# Point mutations in a minibinder against a Pantoea NinX family protein

The target is a phage protein of the NinX family, from Pantoea.

Target sequence: MNKEGVMRNIAVKTDELTGAALDWAVADAIGLPKPKQVDGDGVWHRWYQPVLSNGEPWGSEECFHPSTDWSQCGPLINRFKVMVDHDFEDYSTPKEPCYAESNYYWAIGETELIAICRTIVKRHFGESVNVPAELVETA

Starting binder sequence: SIERIIKRVARALKRLLSLIFDPDLPPSESVPIVGLTIGELAGMFSAVTDPTEREIVEAALRFARALREYFRARVEAERR

Structure prediction before any mutation:
Amino acid sequence: MNKEGVMRNIAVKTDELTGAALDWAVADAIGLPKPKQVDGDGVWHRWYQPVLSNGEPWGSEECFHPSTDWSQCGPLINRFKVMVDHDFEDYSTPKEPCYAESNYYWAIGETELIAICRTIVKRHFGESVNVPAELVETA
Amino acid sequence: SIERIIKRVARALKRLLSLIFDPDLPPSESVPIVGLTIGELAGMFSAVTDPTEREIVEAALRFARALREYFRARVEAERR
Repeated sequence: MNKEGVMRNIAVKTDELTGAALDWAVADAIGLPKPKQVDGDGVWHRWYQPVLSNGEPWGSEECFHPSTDWSQCGPLINRFKVMVDHDFEDYSTPKEPCYAESNYYWAIGETELIAICRTIVKRHFGESVNVPAELVETA
Repeated sequence: SIERIIKRVARALKRLLSLIFDPDLPPSESVPIVGLTIGELAGMFSAVTDPTEREIVEAALRFARALREYFRARVEAERR
């Protein structure tokens, strides 16, 4: 989709992804439908629809933000067999103490959710991923 | 702290050991994965100044580099 307010992608290091850009990249990695539109507040409304056991979707569009919502991130742990760990606490507290690992790829983050989401993106797309520029420039 | 370095090194080594024993992972996929761990350990080595911590990281780095050469040799052998 290309409108007057041209939505362009830029490459971002996976280990630097946060917020809406990270959420977008996770949705892309797991195959969720692309959002219809980003409005003036820069929030991406991603369709998250659980699949019934018979393969049919149910529910309605929901904002997909697994990097800040345990209820959305939690199921991804089991799906991708993510191992979560933390740096040993010491007197020089690290800014990104959380660690996650899946399929031999790993990432760190300020929170477990960020580390898990970055790991999922990295195992699918590697060290760099294309995300809509407005999701990065507003951060 | 030395405890933080030991934990980070142990985590990296555990990942490498799991990779060695994975029967479903072809050597060609193992090479770049070990490369990521080499980069991690090399960055740690360049940042750490304590002699004991440096020795610990250096030993792990030497192991990771040897493992990458092992998988590279396996890739070449499988092409035959």

The structures and binding effects described here, however plausible, are computed predictions and have not been measured.

## F21Q

The first mutant puts a polar glutamine in place of Phe21, a residue on the binder's helix 1 with no stable target contact. Predicted affinity falls relative to the starting design, which remains the parent for the next mutation. The mutant cannot be placed on the target with confidence. Interface contacts do not explain this, though the aromatic ring may support the binder's own fold.

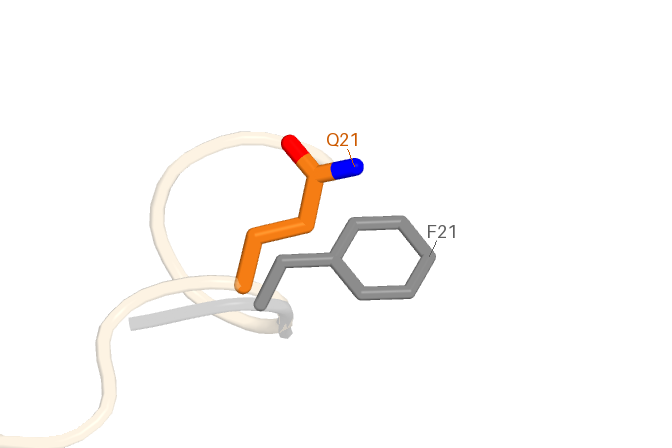
F21Q overlaid on the parent's pose, with the old side chain gray and the new one orange; target residues, blue in close-ups, are too distant to appear here. The close-ups each come from a single predicted structure, whose polar contacts are dashed; the text counts only contacts that most of the models share.

## E40W

Glu40, on the binder's helix 2, rests against the target's Trp106, and E40W makes it a tryptophan too. The mutation is predicted to diminish binding greatly and is dropped. No reliable bound structure emerges. Two tryptophans can stack, but there may be no room for a second ring here, or the glutamate's charge may matter.

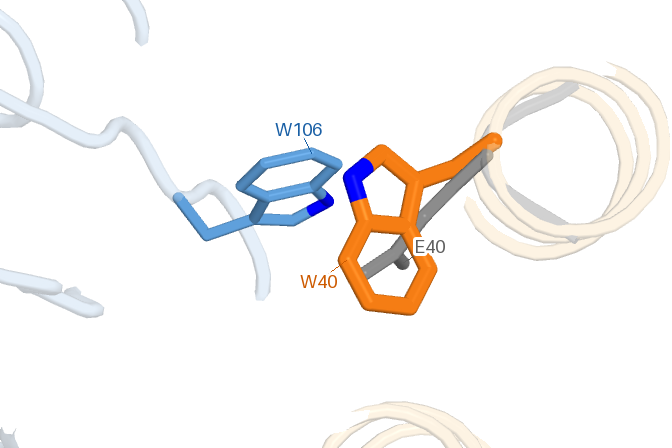
E40W on the parent's pose, beside target Trp106.

## R8E

R8E reverses the charge of binder Arg8, which reaches from helix 1 to form a salt bridge with target Asp87. Predicted affinity falls steeply, so the parent keeps its arginine. The mutant's placement is uncertain, probably because an attractive pair has become two carboxylates that repel each other.

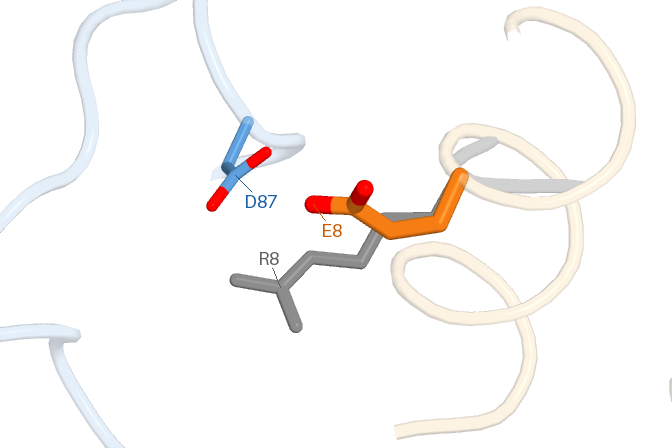
R8E on the parent's pose, with target Asp87.

## L25M

Leu25 lies in a binder loop and touches target Tyr104; L25M substitutes the more flexible methionine. Predicted affinity is essentially unchanged, and the parent stays. Met25 touches the same tyrosine, while elsewhere binder Lys7 loses contact with target Phe88. Either hydrophobic side chain seems able to cover this part of the tyrosine ring.

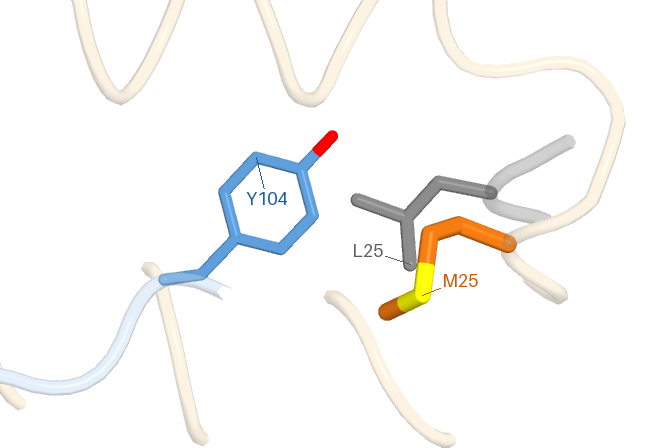
L25M next to target Tyr104.

## R11H

In the binder's helix 1, Arg11 forms salt bridges with target Asp85 and Asp87 and leans on Tyr99. Replacing it with histidine is predicted to diminish binding, and the mutant is set aside. Its binding mode is unresolved. Histidine is shorter and mostly uncharged at neutral pH, so it is probably a poor partner for the two aspartates.

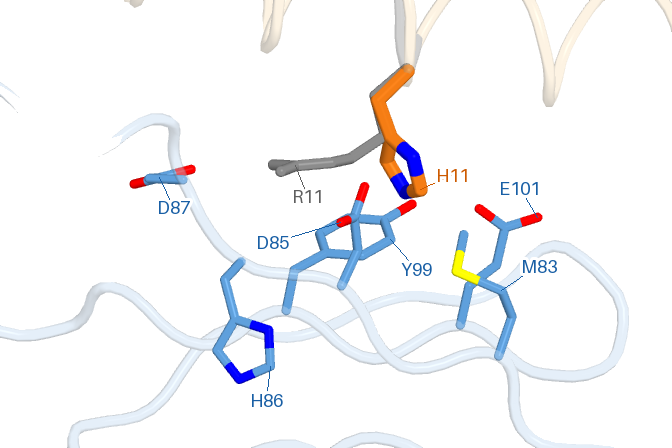
R11H on the parent's pose, with target residues including Asp85, Asp87 and Tyr99.

## E3R

Near the binder's N terminus, Glu3 lies against target Phe88, and E3R switches it from negative to positive. Predicted affinity rises, and this mutant becomes the parent.

Arg3 has no persistent target contact, and binder Lys7 no longer touches target Phe88, so these local contacts do not account for the gain. Longer-range electrostatics might: the nearby stretch of the target carries Asp85, Asp87, Glu89 and Asp90, and should suit a positive neighbor better than a negative one.

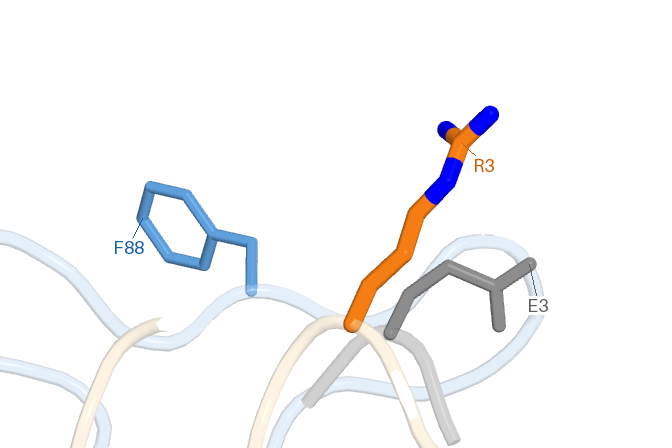
E3R with target Phe88.

## R15M

Binder Arg15, on helix 1, forms a salt bridge with target Glu101, hydrogen-bonds to Tyr99 and lies against Tyr104 and Trp106. With methionine in its place, predicted affinity falls sharply, and the parent is kept. The mutant has no well-defined position on the target. Methionine offers a long chain for the aromatic rings to touch, so the likely loss is the polar pairing with Glu101 and Tyr99.

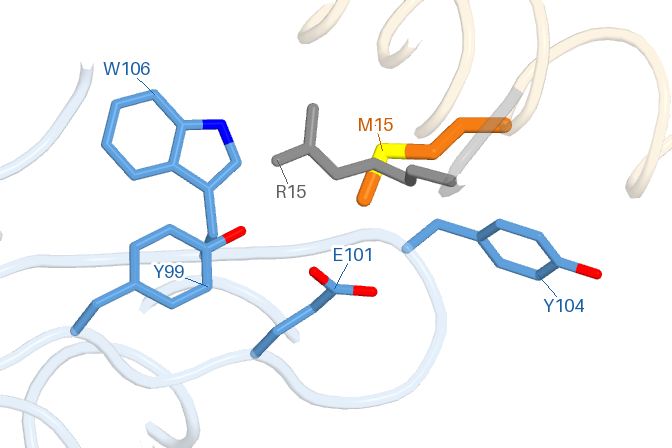
R15M among target Tyr99, Glu101, Tyr104 and Trp106.

## R11L

R11L puts a hydrophobic leucine in place of binder Arg11, which in the current parent still pairs with target Asp85 and Asp87 and touches Tyr99. Predicted affinity falls, and Arg11 is retained.

Leu11 settles against target Phe88 and Tyr99 as the binder shifts position. Binder Ser1 loses its hydrogen bond to target Glu89, and binder Arg4 leaves target Pro94. Together with R11H, this suggests that the salt bridges matter and that hydrophobic contact cannot replace them.

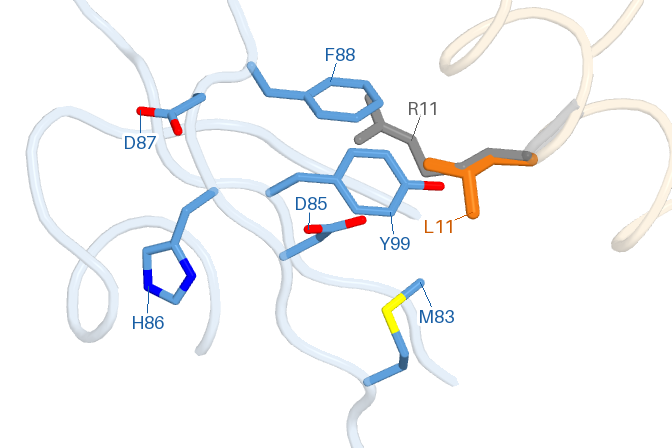
R11L with target residues including Asp85, Asp87, Phe88 and Tyr99.

## R15A

R15A trims binder Arg15, the partner of target Tyr99, Glu101, Tyr104 and Trp106, to a methyl side chain. This is predicted to diminish binding severely, and the parent stands. The modelled complex is too uncertain to supply new contacts. Alanine presumably gives up the same polar interactions as methionine, along with most of the contact with the rings.

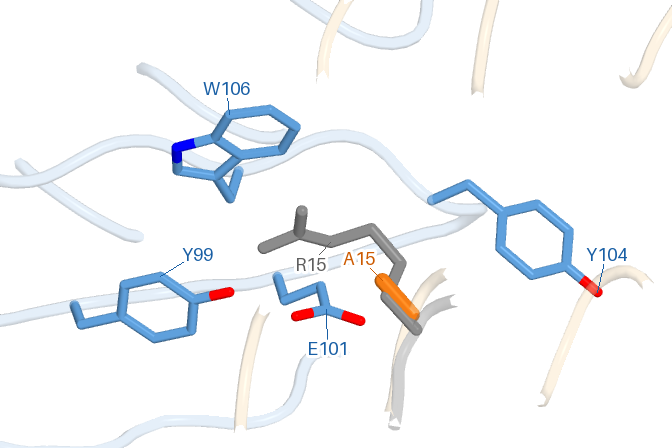
R15A on the parent's pose, with target Tyr99, Glu101, Tyr104 and Trp106.

## S1D

Ser1, the binder's first residue, makes a hydrogen bond to target Glu89. Changing it to aspartate brings a large fall in predicted affinity, and the mutation is discarded. Where the mutant would sit is unclear. A carboxylate beside target Glu89 and Asp90 is probably repelled, which agrees with the electrostatic reading of E3R.

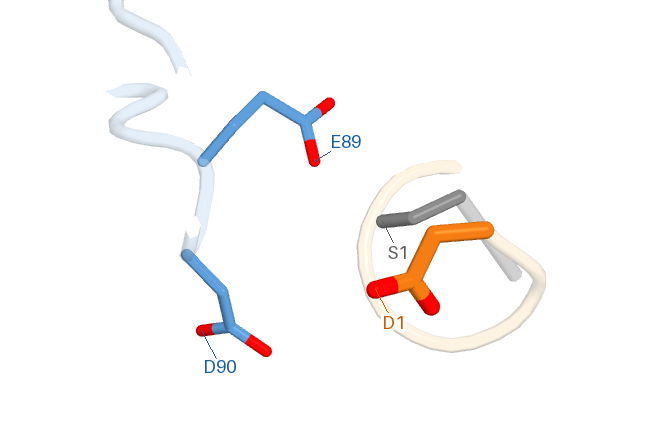
S1D on the parent's pose, near target Glu89 and Asp90.

## P32H

Pro32 sits in the binder's helix 2 without any lasting target contact, and P32H replaces it with histidine. The mutation is predicted to boost binding greatly and joins E3R in the new parent.

His32 rests against target Tyr105, and binder Glu29 gains a hydrogen bond to the same tyrosine. Two hydrogen bonds disappear, from binder Ser1 to target Glu89 and from the backbone of binder Ser18 to target Tyr104. The fuller engagement of Tyr105 appears to outweigh them. Removing a proline, which has no backbone NH to donate, may also steady the helix.

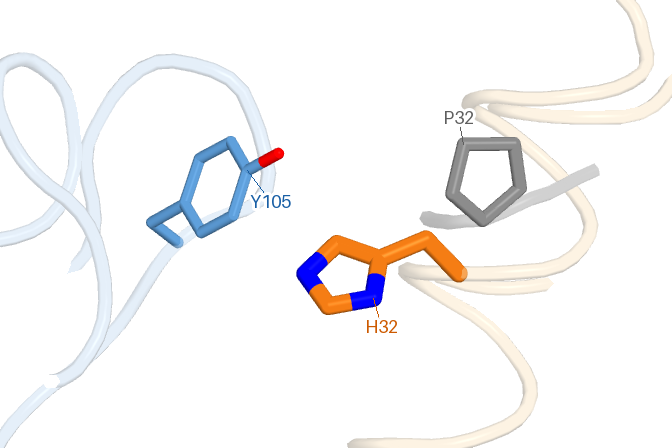
P32H beside target Tyr105.

## I5T

I5T puts the smaller, more polar threonine at binder Ile5, a helix 1 residue that has no consistent contact with the target. Predicted affinity falls a long way, and Ile5 stays. The mutant yields no dependable complex, and the interface offers no explanation. The isoleucine may help hold the binder's helices together, keeping its arginines in position.

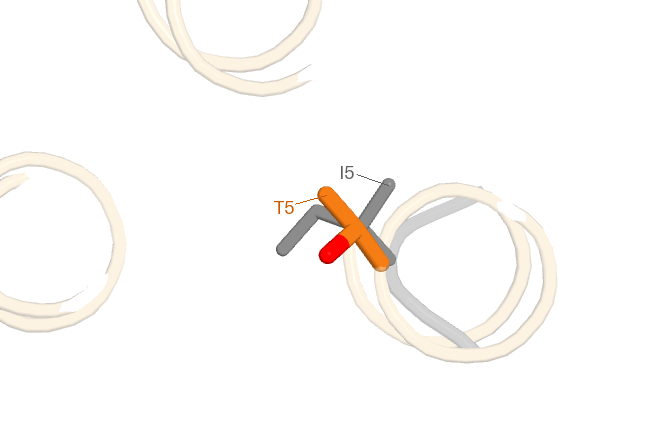
I5T on the parent's pose, with no target residue near enough to show.

## R8S

Binder Arg8 lies against target Asp87 and forms a salt bridge with it; R8S substitutes a short, neutral serine. The change is predicted to diminish binding heavily and is not carried forward. No clear bound arrangement is found. Since serine adds no repulsion, losing the arginine seems to be costly in itself, even without the charge reversal of R8E.

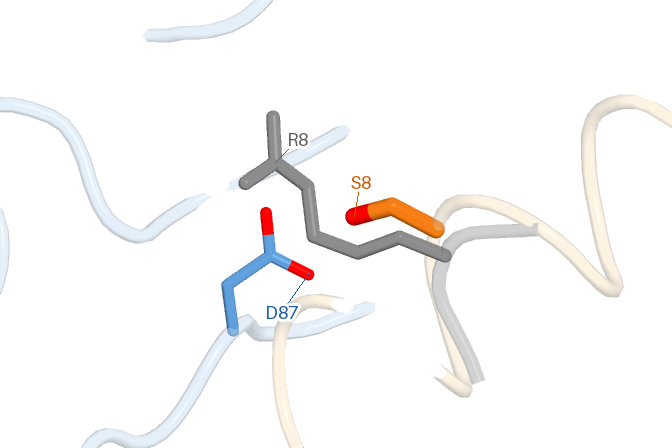
R8S on the parent's pose, with target Asp87.

## R15K

R15K exchanges one positive side chain for another at binder Arg15, amid target Tyr99, Glu101, Tyr104 and Trp106. Predicted affinity falls steeply, leaving the parent as it is. As with methionine and alanine, the mutant's position is unreliable. Charge alone appears insufficient. Arginine's flat guanidinium group can donate several hydrogen bonds while lying against aromatic rings, a combination that lysine's amine probably cannot reproduce.

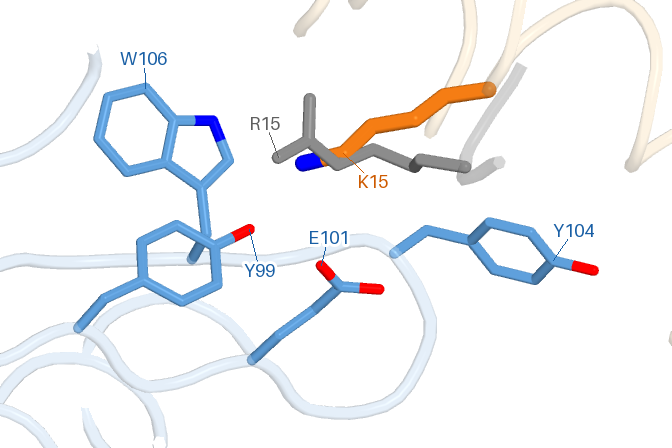
R15K among target Tyr99, Glu101, Tyr104 and Trp106.

## E40K

E40K reverses the charge of binder Glu40, which still touches target Trp106. The result is a large fall in predicted affinity, and the glutamate is retained. Contacts for Lys40 cannot be assigned with confidence. With both tryptophan and lysine disfavored, the position may need a negative charge or a more compact side chain; the Trp106 contact alone does not say which.

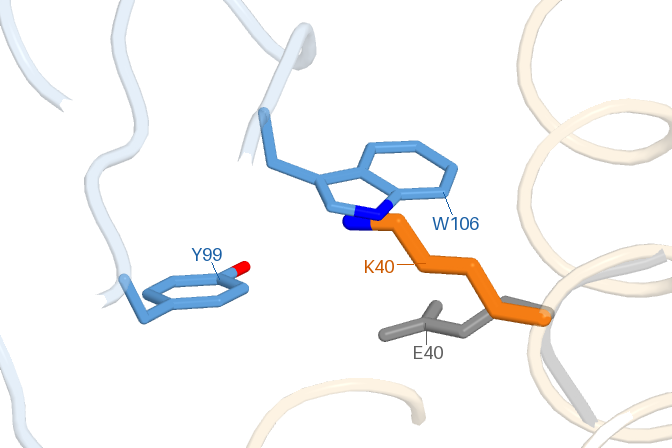
E40K on the parent's pose, with target Tyr99 and Trp106.

## S18G

Ser18, on the binder's helix 1, only grazes target Tyr104, and S18G removes its side chain. Predicted affinity rises, and the parent now carries E3R, S18G and P32H.

The Gly18 backbone hydrogen-bonds to target Tyr104, restoring an interaction lost with P32H, and binder Ile33 gains contact with target Tyr105. Glycine usually costs helix stability, but here the freed space may let the tyrosine approach the backbone.

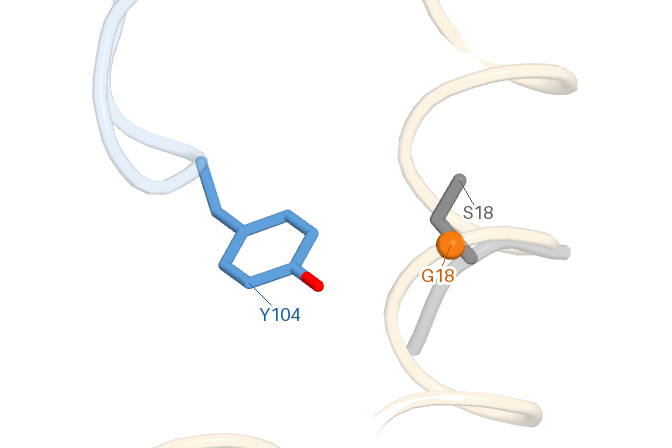
S18G next to target Tyr104.

## V75A

V75A shortens Val75, on the binder's helix 3, which makes no regular contact with the target. Predicted affinity holds about level, and the mutation is not adopted. Ala75 likewise stays clear of the target, and the binder seems to tolerate the smaller side chain.

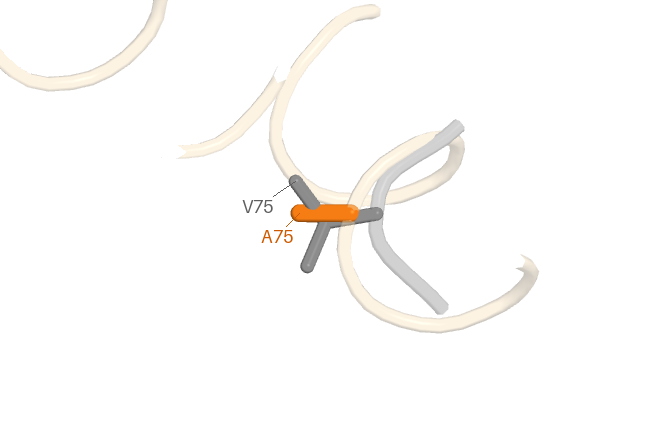
V75A, with no target residue close enough to draw.

## R8K

R8K places lysine at binder Arg8, the salt-bridge partner of target Asp87. It is predicted to diminish binding greatly, so Arg8 remains. The mutant lacks a trustworthy bound structure. Negative, neutral and positive replacements all fare badly here, which suggests that Asp87 needs arginine's reach or its paired hydrogen bonds as well as its charge.

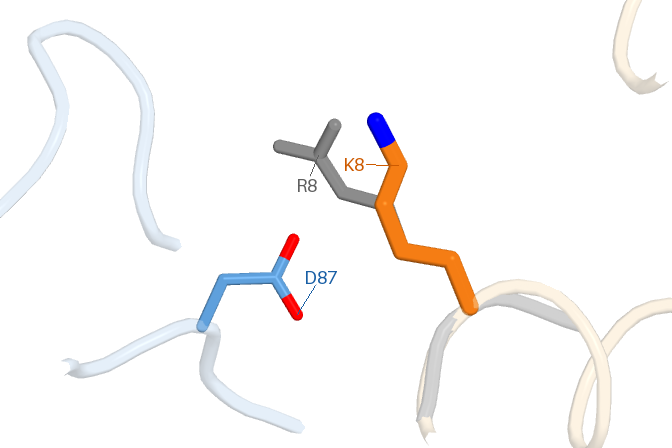
R8K on the parent's pose, with target Asp87.

## I33M

On the binder's helix 2, Ile33 nestles against target Tyr104 and Tyr105, and I33M swaps its branched side chain for an unbranched one. Predicted affinity falls sharply, and the parent is unchanged. How the mutant would dock is uncertain. Methionine is also hydrophobic and is tolerated at binder position 25, so the likely requirement here is isoleucine's compact, less flexible shape.

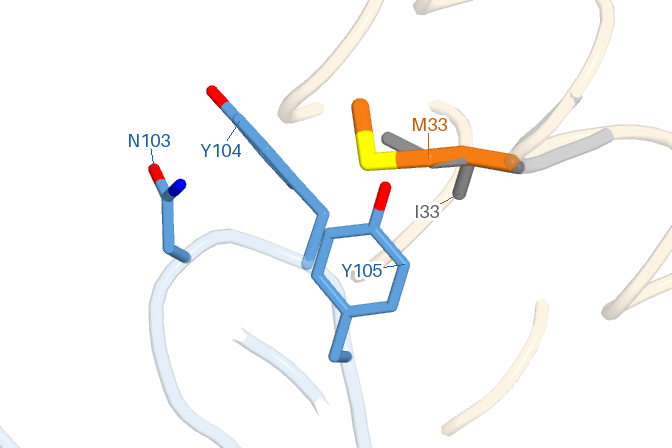
I33M on the parent's pose, with target Asn103, Tyr104 and Tyr105.

## E3R, S18G and P32H together

The best design carries these three mutations, and its predicted affinity is far above that of the starting binder. Its interface is modelled with confidence.

Final binder sequence: SIRRIIKRVARALKRLLGLIFDPDLPPSESVHIVGLTIGELAGMFSAVTDPTEREIVEAALRFARALREYFRARVEAERR

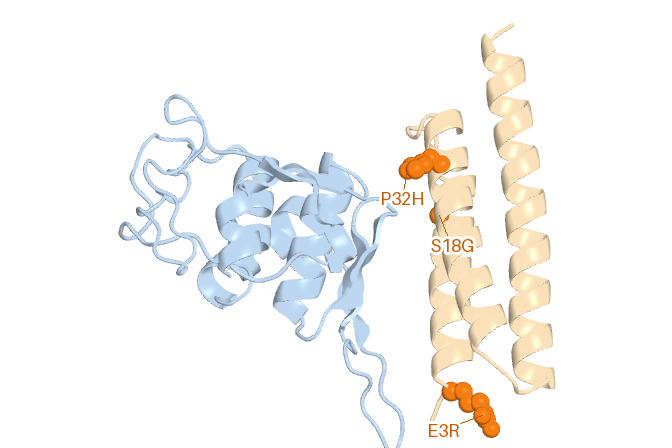
The final complex, with the target pale blue, the binder pale orange, and E3R, S18G and P32H marked as orange spheres.

## What the predictions favor

The predictions favor a helix that presents a row of positive side chains to the target's acidic residues. Binder Arg4 pairs with target Glu89, Lys7 with Asp85, Arg8 with Asp87, Arg11 with both aspartates, and Arg15 with Glu101. Arginine is preferred over every replacement tried at binder positions 8, 11 and 15, including lysine at 8 and 15.

The other part of the interface centers on target Tyr104, Tyr105 and Trp106. Binder Leu19, Leu25, Ile33 and Leu36 supply hydrophobic cover, while binder Asp22 and Glu29 hydrogen-bond to the tyrosines. Here the predictions favor glycine at binder position 18, histidine at 32, isoleucine at 33 and glutamate at 40, with leucine or methionine at 25.

They disfavor negative charge near the binder's N terminus, where it faces the target's acidic loop. They also disfavor the polar replacements tried at binder Ile5 and Phe21, hydrophobic residues that appear to matter even without a steady hold on the target.